# Minibinder mutations against a plant trafficking protein

The binder covered a surface of trafficking protein particle complex subunit 2-like protein, from green plants, formed by a helix rich in histidines and acidic residues, a neighboring strand and nearby loops.

Target sequence: MIVCVGVVGQANNPLFIQSYTEGDDALKFHHVVHCALDVIEEKATPKKGGTGYNETYLGLLYPTEDYKVYGYVSNTRVKFIMVSDDLDAKEADVRGFFKRFHAAYVDAALNPFHVPGKRLASPTFAARVNGIVNGFGKSTA

Starting binder, 77 residues: SKKLKEFTRKKLRILRRRFSYMPNFILYQAEIIAEEVKDPEEQRREIIKVIRFMIKMFKQDVKEIKKEIEEFRRRHQ

Predicted structure:
């Protein structure tokens, strides 16, 4: 299952971090998202002219014994992080998750009352993300 | 050695980046605490907990990177 998701803005400021574990150790997953930015910086920055869109999904950033951390970067340089305790998650499911997560962000960012670069405090956005998280890995059931 | 210098520089860059991001992560939590916790004394205590936690995790990162550098030195010397 997905245990944490994060959206980090262009200035490397968190816009949204949500944990889904019962332990309520949200600060531990804040640290995981914080550490993921190092790996995203290394993978997402082409040193010379790039193809761009084929490298938007970064894949597995790093594994641990208990979870795997995945990354995605939009063409506007907004970073998306997903942490899963399913060590056997399918790549297609992870890609599908980021597609839906990015779409949810785009919709929230187009809201004329949203201040660009500020925290995403919308309950509608959080509820939509919860739905995407709860649906992860359930494509046929 | 030259390999050790490069490895160490890379690890120090990681620490520099993590330190530079830390205020942003603290402020994110502080904004949530300010909205959800109405009692000023409780709000202050919760913010201090966040700051202490972030410093603790950075200290652990430093310790881990020091271990990685020593292990690299031992294997390549």
């Amino acid at each position: 299952m997905i245990v944490c998701v994060g959206v980090v803005g262009q200035a490397n400021n968190p816009l949204f971090i949500q944990s889904y574990t019962e332990g309520d150790d949200a600060l531990k997953f804040h640290h995981v998202v914080h550490c993921a930015l190092d790996v995203i910086e290394e993978k997402a920055t082409p040193k010379k002219g790039g193809t761009g869109y084929n490298e938007t999904y970064l894949g597995l950033l790093y594994p641990t014994e208990d979870y795997k951390v995945y990354g995605y970067v939009s063409n506007t340089r907004v970073k998306f992080i997903m942490v899963s305790d399913d060590l056997d998650a399918k790549e297609a499911d992870v890609r599908g998750f980021f597609k839906r997560f990015h779409a949810a962000y785009v919709d929230a960012a187009l809201n004329p009352f949203h201040v660009p670069g500020k925290r995403l405090a919308s309950p509608t956005f959080a509820a939509r993300v919860n739905g995407i998280v709860n649906g992860f890995g359930k494509s046929t059931a | 050695s030259k390999k050790l210098k490069e490895f160490t520089r890379k690890k120090l860059r990681i620490l520099r980046r993590r330190f530079s991001y830390m205020p942003n992560f603290i402020l994110y939590q502080a904004e949530i605490i300010a909205e959800e916790v109405k009692d000023p004394e409780e709000q202050r205590r919760e913010i201090i907990k966040v700051i202490r936690f972030m410093i603790k995790m950075f200290k652990q990162d430093v310790k881990e990177i020091k271990k990685e550098i020593e292990e690299f030195r031992r294997r390549h010397q």

The binder's first helix made most of the contacts, while its second lay against target L27, K28 and H31. All complexes were modeled, and all outcomes were predicted from them rather than measured.

1. E31->H replaced a first-helix glutamate that formed a salt bridge with target R119. Engagement was predicted to be preserved, and the starting design remained the current lead. Histidine only grazed R119, suggesting that this bridge was dispensable, perhaps because binder E35 also paired with that arginine.

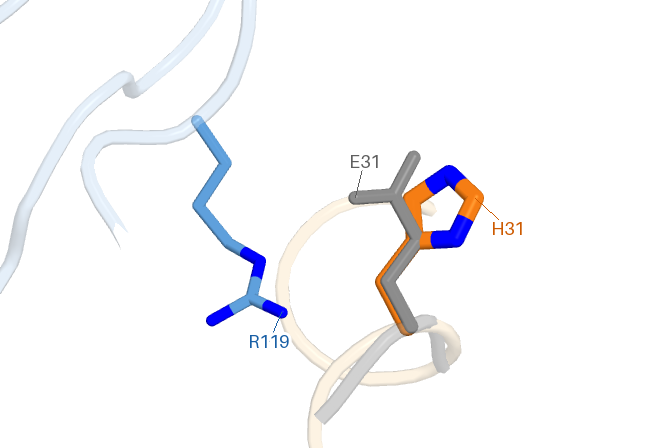
E31->H beside target R119, with the old side chain gray, the new one orange and the target blue. Here and below, any dashes link polar atoms that lie close in one sampled model; a bond that most other predictions lack is treated as absent in the text.

2. R18->Y and Y21->S changed the first helix. The arginine had hydrogen-bonded to target H34 through backbone, touched C35 and paired with D38; the tyrosine had contacted target N12, H34 and L37. This candidate was modeled as a compromised binder. Both replacements hydrogen-bonded to target histidines, but probably could not offset the lost charge or packing.

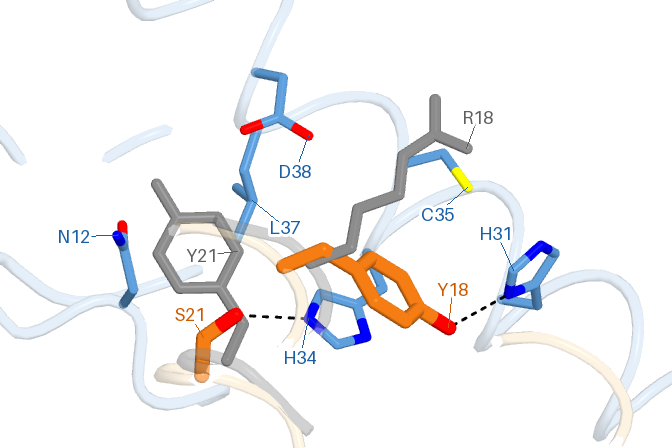
R18->Y and Y21->S with target N12, H31, H34, L37 and D38.

3. M54->K replaced a second-helix methionine that only brushed target H34. Predicted binding was stronger, and this candidate became the current lead. Lysine hydrogen-bonded to target H31 and H34, suggesting that a polar tip suited these histidines better than methionine did.

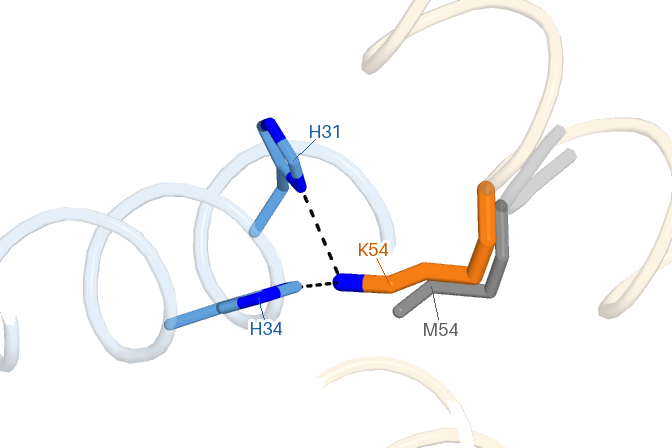
M54->K with target H31 and H34.

4. V50->S altered a second-helix valine at the edge of target L27. The computed interaction was undisturbed, and the lead stood. Serine made no lasting contact, so the valine had probably contributed little.

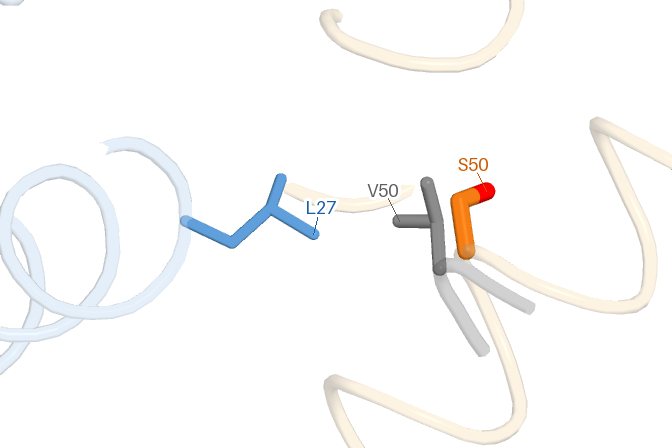
V50->S beside target L27.

5. F25->L exchanged a first-helix ring nestled among target P14, I17, V33, H34 and L37. The candidate was predicted to fall far short of the current lead. Leucine retained only H34, apparently lacking the reach and flat surface to fill this largely hydrophobic pocket.

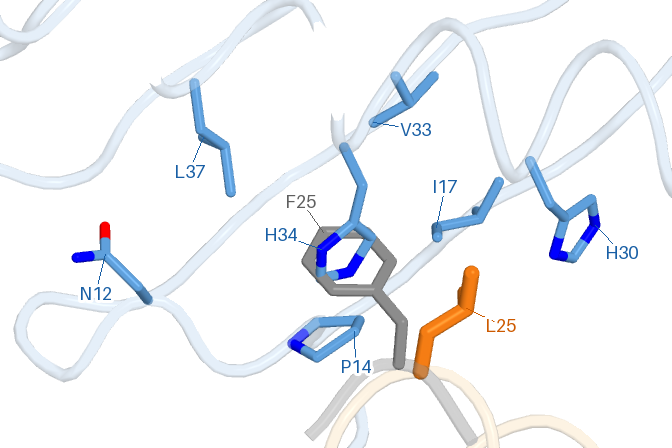
F25->L among target P14, I17, V33, H34 and L37.

6. F53->L shortened a second-helix residue resting on target L27 and K28. Engagement was expected to hold steady, and the mutation was not kept. Leucine still reached L27, which seemed sufficient here.

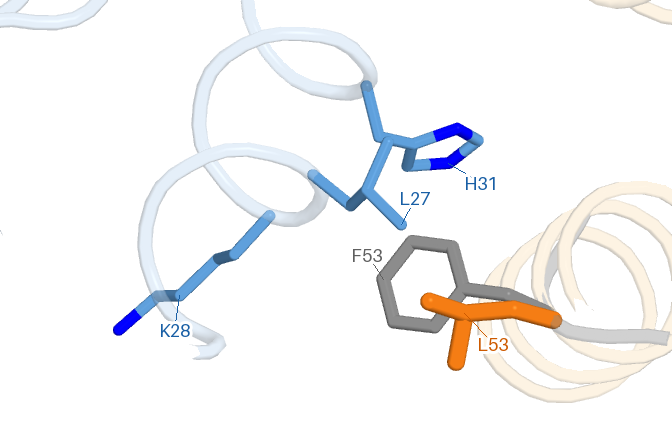
F53->L with target L27, K28 and H31.

7. L12->R and K49->R changed one position in each helix, neither in steady contact with the target. The candidate behaved as an improved binder in the predictions and became the current lead. Binder R12 still had no stable partner, and R49 merely skimmed target L27. These contacts did not explain the gain, and neither mutation could be credited alone.

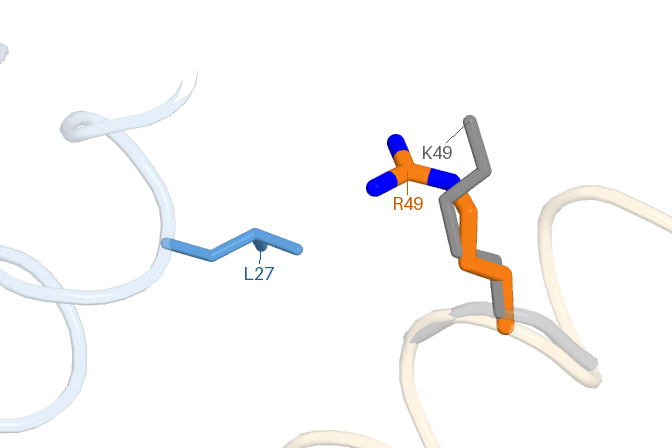
K49->R beside target L27.

8. Y21->D put a small acid in place of the ring lying against target N12, H34 and L37. Computed binding was stronger, making this the current lead. Aspartate stayed against N12 and H34 and hydrogen-bonded to N12, while binder R17 gained a salt bridge with target E41 and lost one with E42. A compact carboxylate may have suited these polar neighbors better.

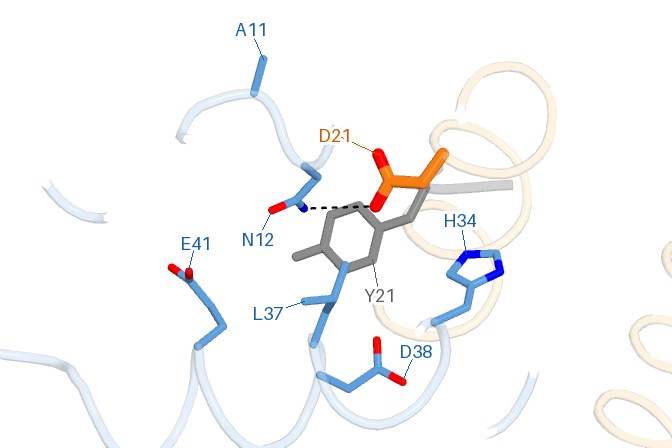
Y21->D with target N12, H34, L37 and E41.

9. K54->Y replaced the lysine hydrogen-bonded to target H31 and H34. The modeled interaction was about as strong, and lysine stayed. Tyrosine made only glancing contact with target H30, H31 and H34, so those bonds appeared replaceable, possibly offset by new packing from binder M22 and F25.

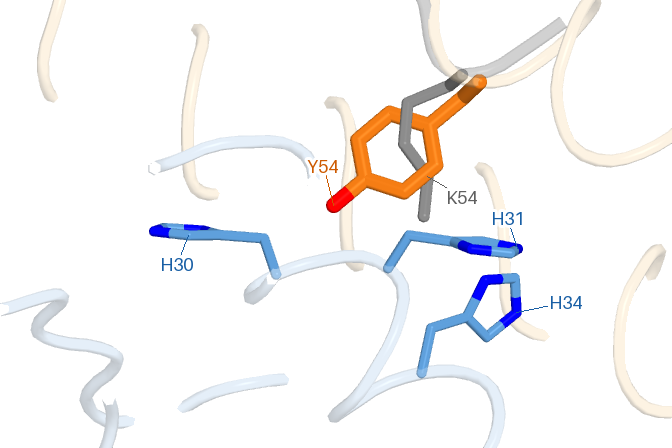
K54->Y with target H30, H31 and H34.

10. I32->V trimmed a first-helix residue leaning on target R119. The candidate was predicted to perform like the current lead and was set aside. Valine kept that contact, suggesting that the extra carbon was unnecessary.

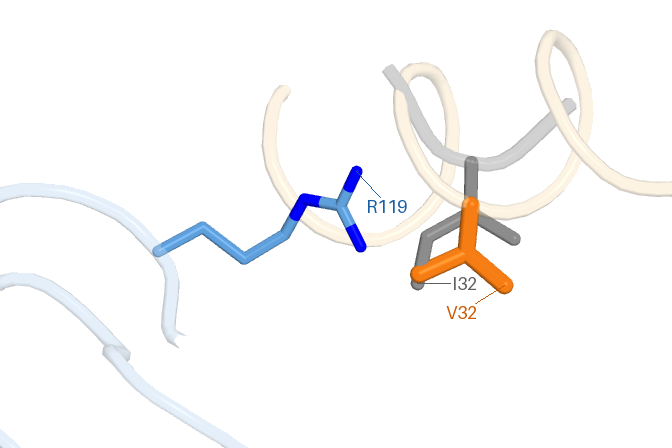
I32->V beside target R119.

11. F25->I and M57->Y changed the ring contacting target P14, I17, H34 and L37 and a second-helix methionine against target H31. Engagement was predicted to be severely impaired. Tyrosine added target K28, but isoleucine lost I17 and L37. An underfilled pocket was the likely cause, given candidate 5, although neither mutation was tested alone.

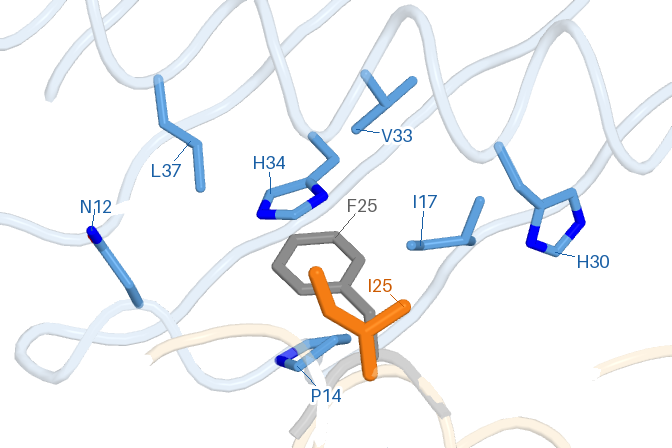
F25->I among target P14, I17, H34 and L37.

12. F25->Y added a hydroxyl to that same pocket-filling ring. The candidate was modeled as equivalent to the current lead, which stood. Tyrosine held target P14, I17 and H34 and hydrogen-bonded to the backbone of N12. The aromatic ring probably mattered most, with the hydroxyl bringing no net benefit.

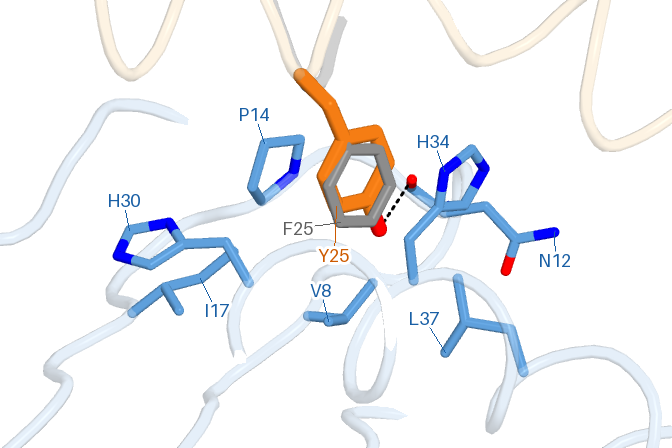
F25->Y among target N12, P14, I17 and H34.

13. N24->L and Q29->D altered first-helix residues touching target N13 and H30, respectively. Predicted binding was about the same, and neither was retained. Leucine still met N13 and aspartate hydrogen-bonded to H30, perhaps helping to balance the loss of binder K54's hydrogen bonds.

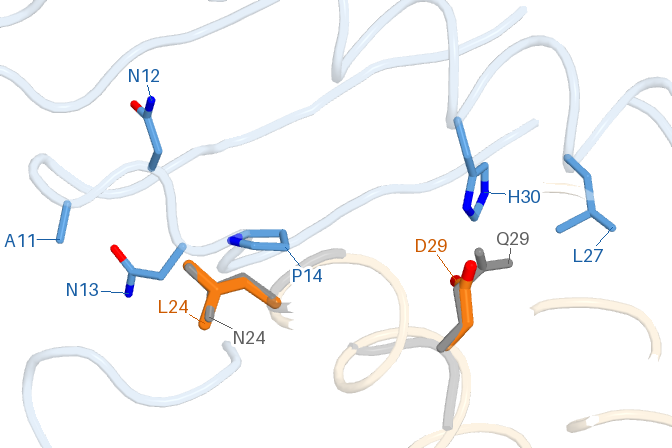
N24->L and Q29->D with target N13 and H30.

14. F25->L was tried again in the updated lead, where the ring met target P14, I17, H34 and L37. The computed interaction was undermined. Leucine reached only P14 and H34, again suggesting that an aliphatic side chain could not span the pocket.

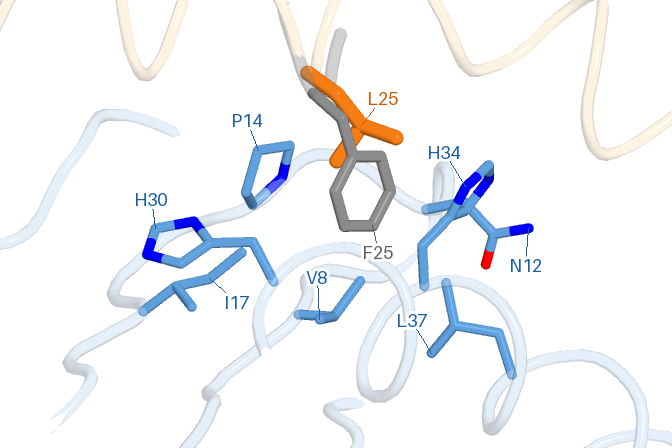
F25->L among target P14, I17, H34 and L37.

15. N24->L and A34->I changed the asparagine against target N13 and a first-helix alanine with no regular target contact. The candidate was predicted to match the current lead and was not adopted. Leucine kept N13 and isoleucine found no partner, consistent with an essentially unchanged interface.

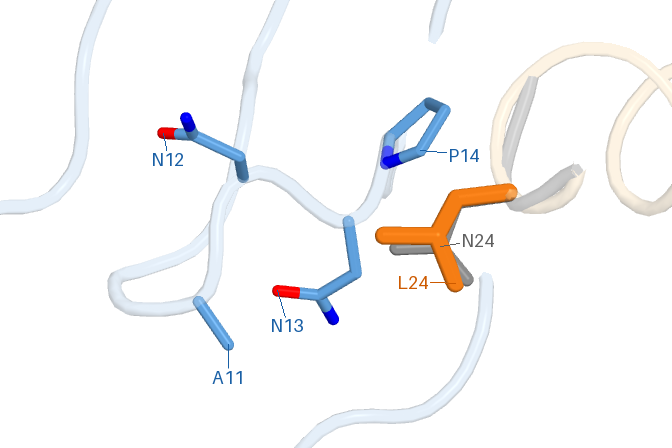
N24->L with target A11, N12, N13 and P14.

16. R18->E reversed the charge paired with target D38, while F58->L replaced a second-helix ring grazing target H31. Engagement was expected to be greatly impaired. The binder shifted, with glutamate only brushing target H31 and C35 and leucine making no steady contact. Repulsion from D38 was a plausible cause, though the pairing left this unproven.

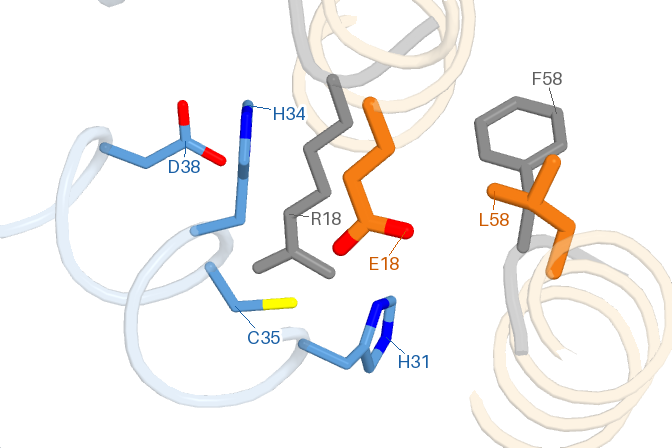
R18->E and F58->L with target H31, H34, C35 and D38.

17. I14->R and Y28->R changed the first helix. Isoleucine had touched target D38; tyrosine had covered target P14, F16, I17 and R119 and hydrogen-bonded to the I17 backbone. The candidate was modeled as a badly compromised binder. Binder R14 gained a salt bridge with target E42, but R28 lost the F16 contact and backbone bond and brought positive charge close to target R119. Those costs may have dominated, although the mutations were not separated.

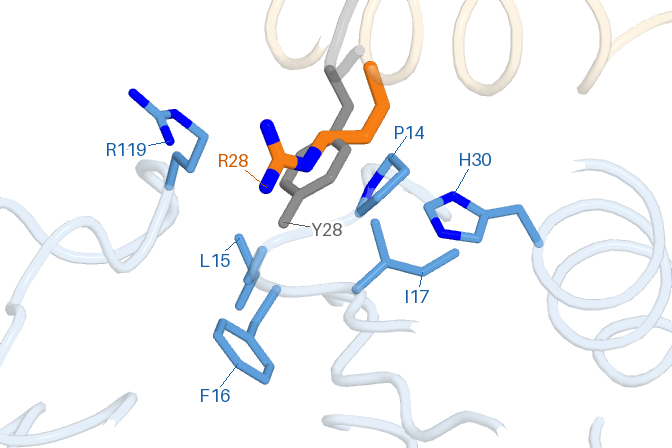
Y28->R with target P14, F16, I17 and R119.

18. F58->I replaced the ring that lightly touched target H31. Predicted binding was about the same, and the lead was unchanged. Isoleucine settled against H31, suggesting that this peripheral position did not require an aromatic residue.

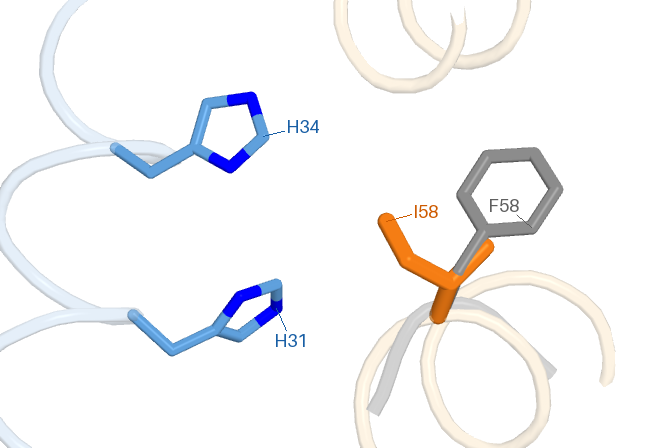
F58->I with target H31 and H34.

The best design was candidate 8, carrying L12->R, Y21->D, K49->R and M54->K. It was predicted to bind far better than the start, and its interface was modeled with confidence.

Final sequence: SKKLKEFTRKKRRILRRRFSDMPNFILYQAEIIAEEVKDPEEQRREIIRVIRFKIKMFKQDVKEIKKEIEEFRRRHQ

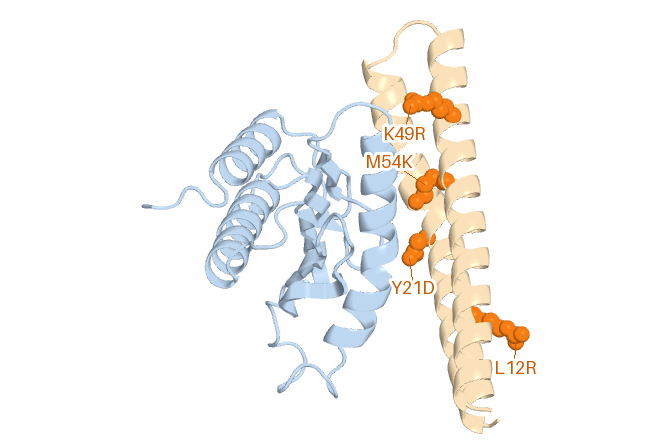
The final complex, with the target pale blue, the binder pale orange and the mutated side chains as orange spheres.

The predictions favored an aromatic ring, phenylalanine or tyrosine, at binder position 25, seated among target P14, I17 and H34. On the less direct evidence of paired mutations, they also favored keeping binder Y28 against the target strand and binder R18 opposite target D38. Around this core, they preferred aspartate at binder position 21 beside target N12, and a polar-tipped residue at 54 near the target histidines, where lysine and tyrosine fared alike. Binder R12 and R49 were favored as a pair, with R49 bridging to target D24 in the final model.

Binder positions 24, 29, 31, 32, 34, 50, 53 and 58 each tolerated a substitution without predicted gain. The changes to avoid were leucine at 25 and, judging from the paired mutations, isoleucine there, loss of the positive charge at 18, and a positive charge at 28 next to target R119.